# Mutating a minibinder against a DUF1579 domain-containing protein

The target is a DUF1579 domain-containing protein from Rhodobacterales.

Target sequence: MVYLVRALLWAAPSLLVASLAHAVPLQGPGGFVLGSSLKAAQQHALENGWKLSPLSADLPGVWSVEGARLSMFVCDGTIMSIQEQLDGDLEEFSALVFSMTLELGKPETQILSVKSGGSVISSIDARFVTDDGGVAVQLQSIGGKRTFSTNHWIKSECR

Starting binder sequence: MKNKKLPLIPVKIRVFTLDGGMSTIDFPSGINDDESLKEAIETIVEHFKQLKSYGRKAYPYIEFESEPESEEEEEFRERFLKELEEALEKV

Co-folded model of the target and the binder:
Amino acid sequence: MVYLVRALLWAAPSLLVASLAHAVPLQGPGGFVLGSSLKAAQQHALENGWKLSPLSADLPGVWSVEGARLSMFVCDGTIMSIQEQLDGDLEEFSALVFSMTLELGKPETQILSVKSGGSVISSIDARFVTDDGGVAVQLQSIGGKRTFSTNHWIKSECR
Amino acid sequence: MKNKKLPLIPVKIRVFTLDGGMSTIDFPSGINDDESLKEAIETIVEHFKQLKSYGRKAYPYIEFESEPESEEEEEFRERFLKELEEALEKV
Repeated sequence: MVYLVRALLWAAPSLLVASLAHAVPLQGPGGFVLGSSLKAAQQHALENGWKLSPLSADLPGVWSVEGARLSMFVCDGTIMSIQEQLDGDLEEFSALVFSMTLELGKPETQILSVKSGGSVISSIDARFVTDDGGVAVQLQSIGGKRTFSTNHWIKSECR
Repeated sequence: MKNKKLPLIPVKIRVFTLDGGMSTIDFPSGINDDESLKEAIETIVEHFKQLKSYGRKAYPYIEFESEPESEEEEEFRERFLKELEEALEKV
């Protein structure tokens, strides 16, 4: 099921045509569905042996999926974004961005470079934006520690 | 009020964006004085400015790994939080 990729496949119309039965929900990483309820996500996590818990009382709407290396943002009971932590470094980042570029076209690239005192933050975000949201592929280094992640989101006017 | 150098206080800043998820800025060497506090705030503010330059809205969450060990440390943490909040309002 590739309907979080449907926003992605929207730029690759041949697969969209092939998906005839098409009130199909937008699937994200781990089989979670963007635009669906938090309640449905909790049930899905239970079925997979994962635990959904708030990341912090001070960050309302941000949930961690223990066991799955995922987090999500929930607004008004609805999943608005899902972040996945991935294994890999430059090679894996580059391969994923290249693959998505072939399917979706050129990403908008954002580069952050922060150097103040003893801290260095470097980030490369390849962003594949659609009318309804998008997918970002990120390679980040903070103090020499690398993270490689994706974030899938739908557009929202959460408060 | 402060008459002794505080021990280094590790702090973690979680930065959330809807379209980029959660990222974390660690200050593992810690903060304990005016200089380290100023440097930490400048780093966080610059990060937020760069996100804003791309039109992205970001939300901070500050995390201390332990309870404060003294009233002086508690006051320093409160000062850090207040000065950070004031600085980010200008971004």

All structures and binding outcomes described here are computed predictions, not experimental observations.

## The first helix and the contact loops

The first variant carries R56A. In the starting design, the binder's loop residue Arg56 hydrogen bonds to target Gln110 and forms a salt bridge with Asp125, despite lying near the like-charged Arg127. Predicted binding is greatly reduced, and the binder can no longer be placed with confidence. The arginine's polar bonds probably outweigh any repulsion, and the starting design remains the running best.

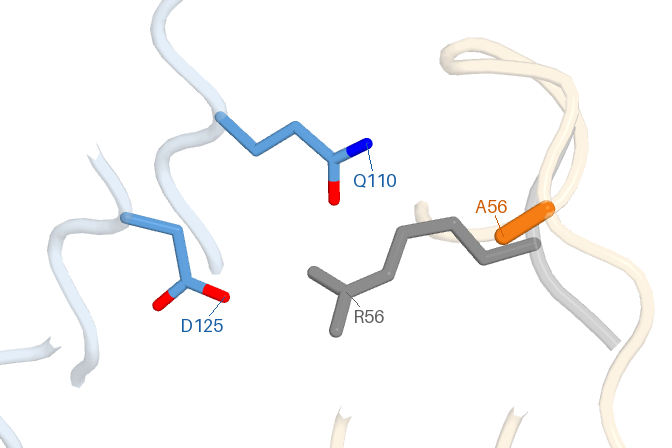
R56A is shown with the old side chain in gray, the new one in orange, and target Gln110 and Asp125 in blue. These views use one predicted model apiece and draw its polar contacts as dashes; only those that persist from model to model count as bonds in the text.

L18V shortens a binder loop residue that rests against target Phe73 and Met80. Predicted binding is essentially unchanged, and the mutation is not kept. Val18 loses Met80 but retains Phe73, while its backbone hydrogen bonds to target Ser81 and Asn151. A smaller hydrophobic side chain seems sufficient.

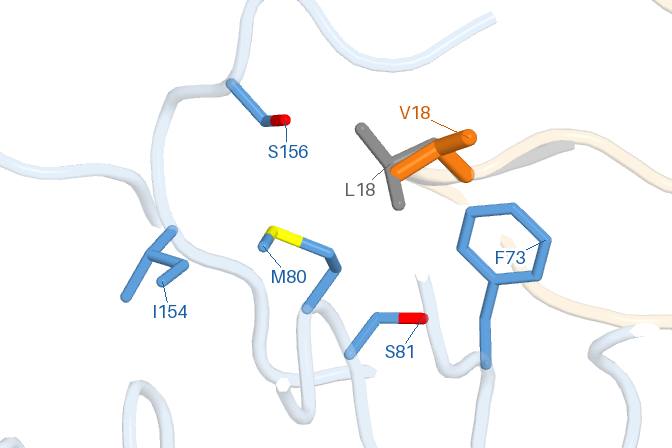
L18V is shown with target Phe73, Met80 and Ser81.

L51K puts a charge on the binder's first helix, where Leu51 meets target Leu112. By the model, this variant is far less likely to bind. Lys51 only grazes target Gln138, and binder Gln50 loses its hydrogen bond to the target backbone. Lysine is probably a poor partner for the nonpolar Leu112.

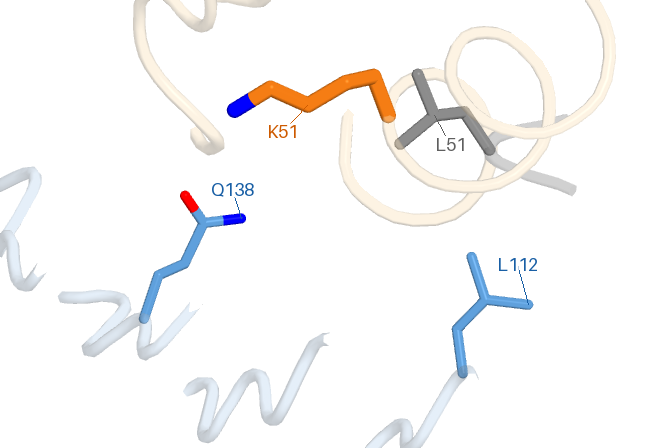
L51K appears beside target Leu112 and Gln138.

A turn along the helix, Y54Q replaces a tyrosine that lies against target Gln110 and Ile111 and hydrogen bonds to the Ile111 backbone. Predicted affinity is much lower, and no reliable arrangement of the complex emerges. Glutamine can form hydrogen bonds, but presumably lacks the ring's reach and broad packing surface.

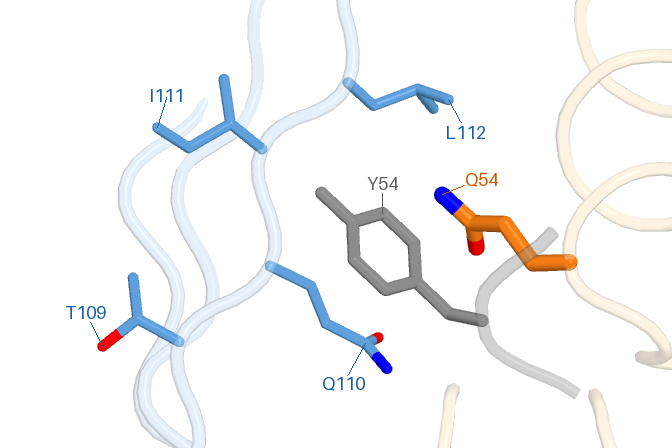
Y54Q is drawn with target residues Thr109 through Leu112.

Q50Y enlarges a helix residue that contacts target Leu112 and Ser113 and hydrogen bonds to the Ser113 backbone. The mutation is predicted to impair binding severely. Tyr50 lies along target Gln110 through Leu112 and bonds to the Ile111 backbone, while binder Tyr54 loses that bond and Leu51 loses its contact with target Leu112. The new ring appears to compete with its own neighbors.

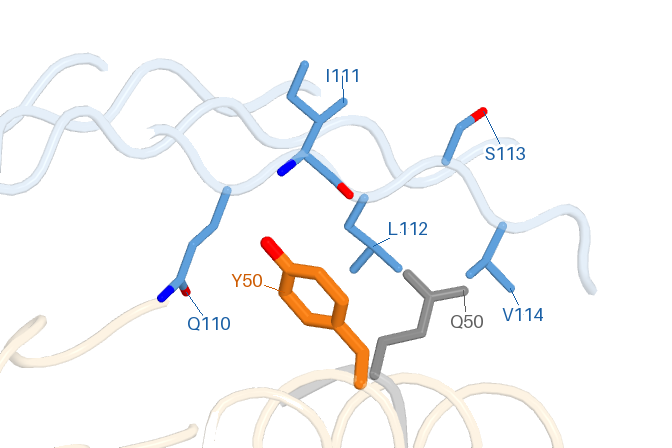
Q50Y is shown along target residues Gln110 through Val114.

L18S places a small polar side chain where the loop leucine touches target Phe73 and Met80. Predicted binding is reduced. Ser18 makes no lasting contact, and neighboring Asp19 comes away from target Trp153. Since valine is tolerated, the position seems to need some hydrophobic bulk, though not leucine specifically.

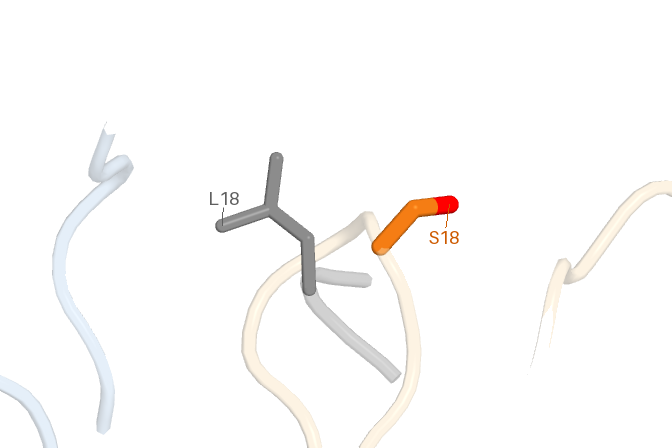
L18S is shown with the old binder superimposed on the new pose and no target residue near enough to draw.

G21P changes a loop glycine that only brushes target Gln83 and Asn151. Predicted binding is improved, and this variant becomes the running best. Pro21 sits against target Gln138 and Asn151, and binder Arg56 gains packing against target Arg127. The proline ring probably supplies surface that glycine lacks and may also steady the loop.

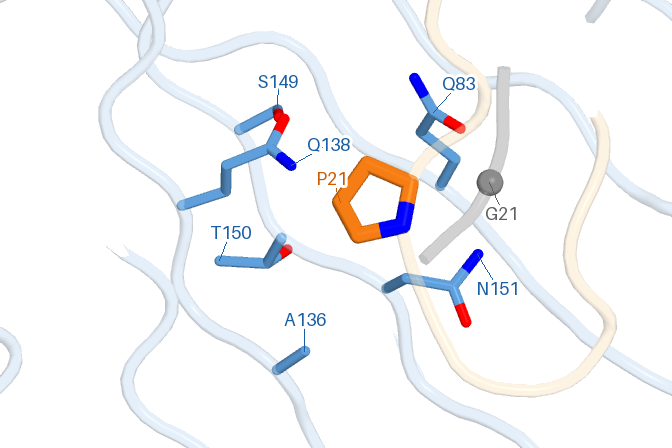
G21P appears among target Gln83, Ala136, Gln138, Ser149, Thr150 and Asn151.

## The middle of the first helix

With Pro21 in place, H47T alters a helix histidine in light contact with target Leu112, Val114 and Ile121. Predicted affinity is lower. Thr47 only skims Leu112 and Val114, the binder shifts, and its loop loses contacts with target Trp153, Asn151 and Gln138. Threonine may be too short to support the helix on this hydrophobic patch.

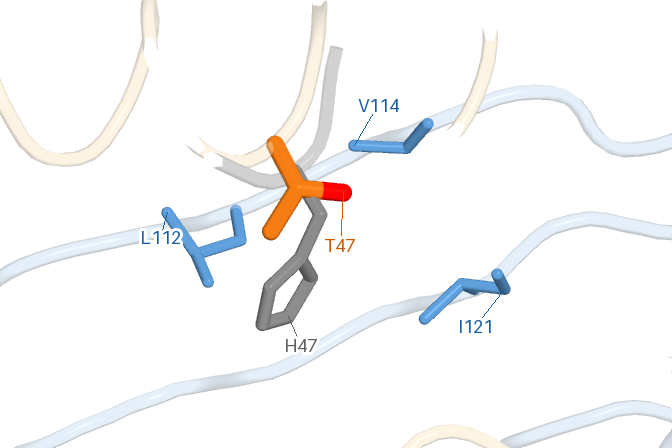
H47T is drawn with target Leu112, Val114 and Ile121.

H47Y exchanges the same loosely seated histidine for a larger ring. The mutation is predicted to improve binding and joins G21P in the running best. Tyr47 packs against target Leu112, Val114 and Ile121 and hydrogen bonds to Gln140. Together with the threonine result, this suggests a space that rewards a long aromatic side chain with a polar tip.

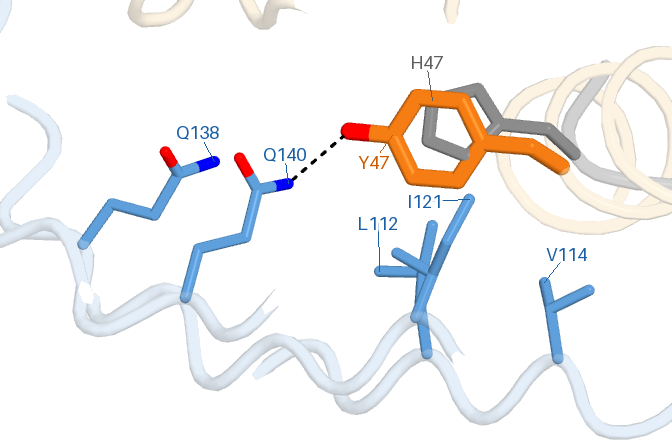
H47Y is shown with target Leu112, Val114, Ile121, Gln138 and Gln140.

## The binder's strands and the loop around Pro21

Y61R replaces a tyrosine on the binder's third strand that leans on target Asp58 and Leu59. The model makes this variant less likely to bind than the running best. Arg61 retains Leu59 but forms no salt bridge with Asp58, and the loop around binder Pro21 loses contacts. A nearby opposite charge apparently does not make up for the missing ring.

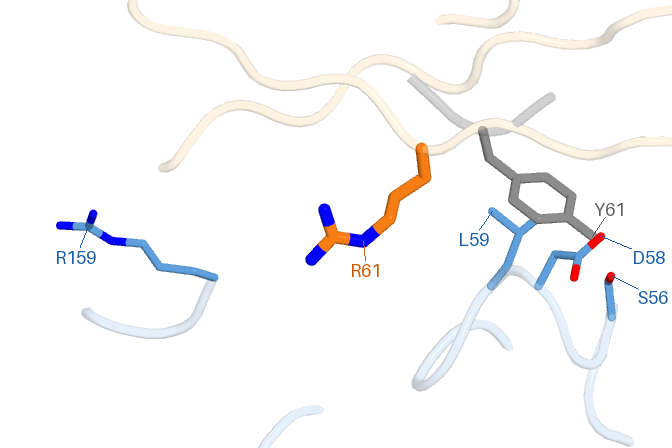
Y61R appears with target Ser56, Asp58, Leu59 and Arg159.

P21I substitutes a branched side chain for the loop proline, which now contacts target Gln138, Ser149, Thr150 and Asn151. Predicted binding is reduced. Ile21 touches target Ala136 and Asn151, while binder Asp19 and Gly20 lose their backbone hydrogen bonds to the target. Proline outperforms both glycine and isoleucine, so its shape and backbone constraint probably matter more than bulk.

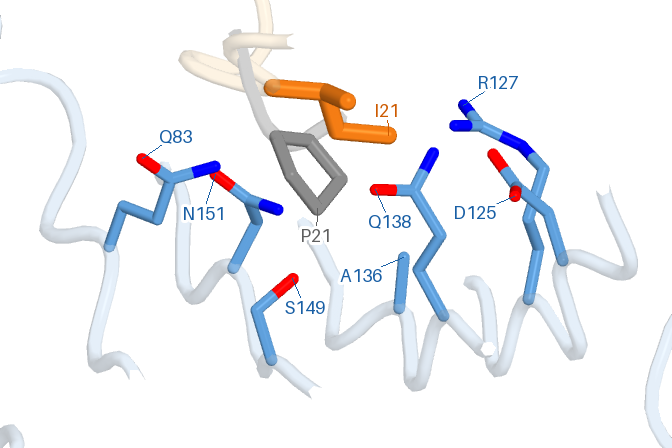
P21I is drawn with nearby target residues, including Ala136, Gln138, Ser149 and Asn151.

On the second strand, D26V removes the charge from a residue that just reaches target Ile142. Predicted affinity is about the same, so the running best keeps Asp26. Val26 has no consistent partner on the target, suggesting that this position contributes little to the interface.

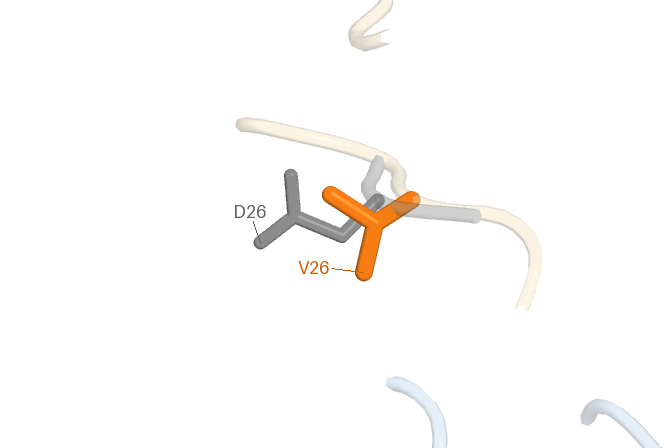
D26V is shown with no target residue close enough to include.

## Contacts across the target's strands

Y54Q is now made in the binder carrying Pro21 and Tyr47, where Tyr54 lies along target Gln110 through Leu112 and bonds to the Ile111 backbone. Predicted binding is again sharply reduced, and the binder's placement is uncertain. The contacts gained elsewhere apparently cannot replace this tyrosine.

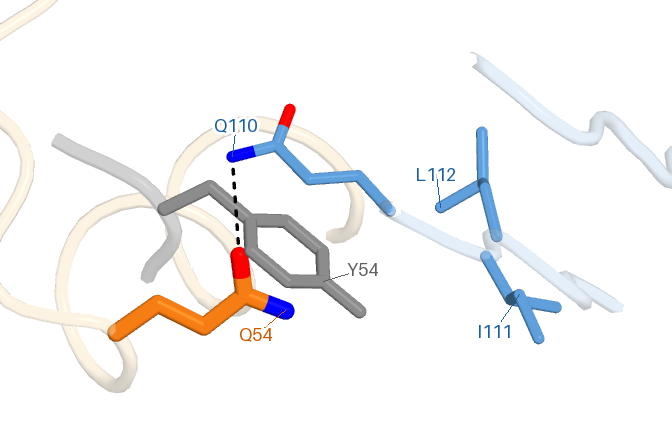
Y54Q appears beside target Gln110, Ile111 and Leu112.

D19Q neutralizes a loop aspartate that rests on target Trp153 and holds Arg127 through both a salt bridge and a backbone hydrogen bond. The mutation is predicted to impair binding. Gln19 preserves the packing and the backbone bond, which points to the lost salt bridge as the cause.

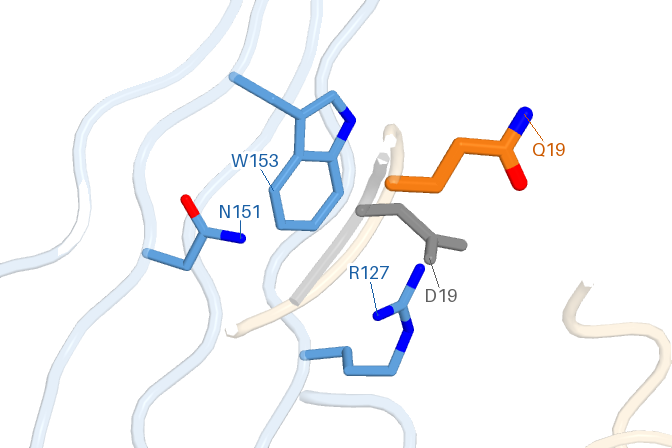
D19Q is shown with target Arg127, Asn151 and Trp153.

E46Y introduces a ring on the first helix, where Glu46 touches target Val114. Predicted affinity is far lower. Tyr46 still contacts Val114, but adjacent Tyr47 loses its packing against target Ile121 and its hydrogen bond to Gln140. As with Q50Y, the added bulk seems to disturb a useful neighbor.

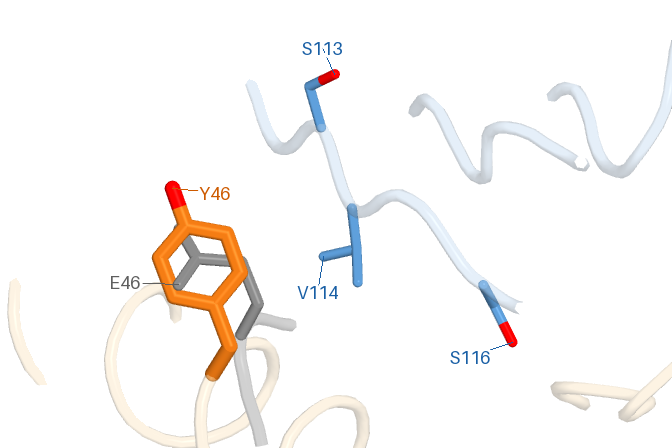
E46Y is drawn with target Ser113, Val114 and Ser116.

G20D adds an acidic side chain to a loop glycine whose backbone hydrogen bonds to target Asn151. By the model, binding becomes less likely. Asp20 forms a salt bridge with target Arg127 but also approaches the negatively charged Asp125. The binder shifts, and its Phe16 leaves target Phe73. Charge repulsion or the loss of glycine's backbone freedom may outweigh the new ion pair.

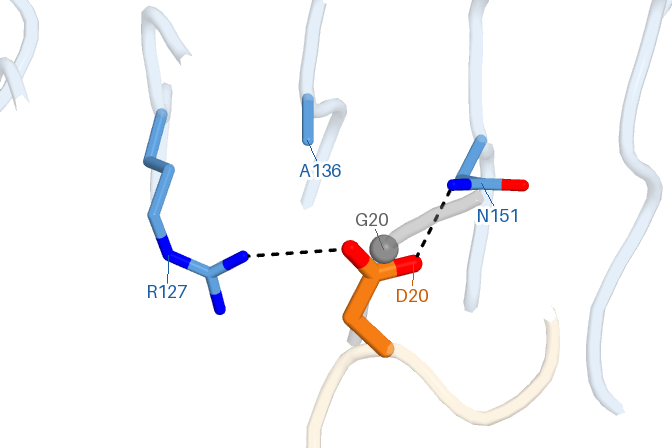
G20D appears with target Arg127, Ala136 and Asn151.

F16L trims a residue on the binder's first strand that lies against target Phe73. Predicted binding is effectively unchanged, and Phe16 stays. Leu16 contacts both Val62 and Phe73 of the target, so hydrophobic character seems to suffice without an aromatic ring.

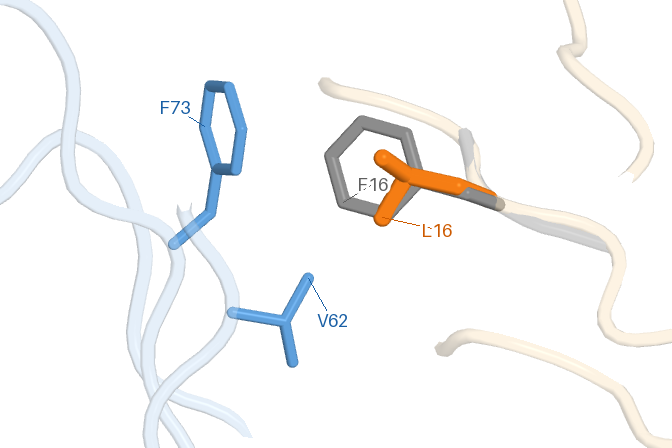
F16L is shown beside target Val62 and Phe73.

## The interface as a whole

The best design overall carries G21P and H47Y. Its predicted binding is improved over the starting design, and its interface is modelled with confidence.

Final binder sequence: MKNKKLPLIPVKIRVFTLDGPMSTIDFPSGINDDESLKEAIETIVEYFKQLKSYGRKAYPYIEFESEPESEEEEEFRERFLKELEEALEKV

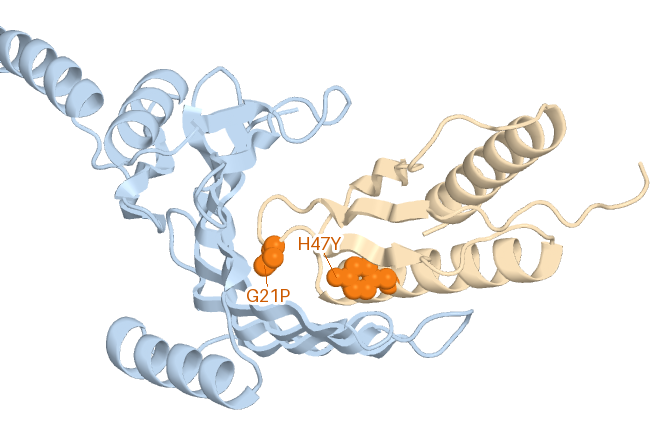
The final complex is shown with the target in pale blue, the binder in pale orange, and the side chains from G21P and H47Y as orange spheres.

The predictions favor a binder helix laid along the target strand from Gln110 to Val114. On that helix, Tyr47 covers the hydrophobic patch and reaches target Gln140, Leu51 provides nonpolar packing, and Gln50 and Tyr54 hydrogen bond to the target backbone. Complementary charges are favored in the binder's loops, with Arg56 facing target Asp125 and Asp19 facing target Arg127.

Among the residues tried, the model prefers glycine at binder position 20, proline at 21 and tyrosine at 61. Positions 16 and 18 accept somewhat smaller hydrophobic side chains against target Phe73, and position 26 appears to matter little.

The predictions argue against tyrosine at binder positions 46 and 50, where it seems to disrupt neighboring contacts. They also disfavor lysine at 51, short polar side chains at 18 and 47, removing the ring at 54, and giving up either salt bridge.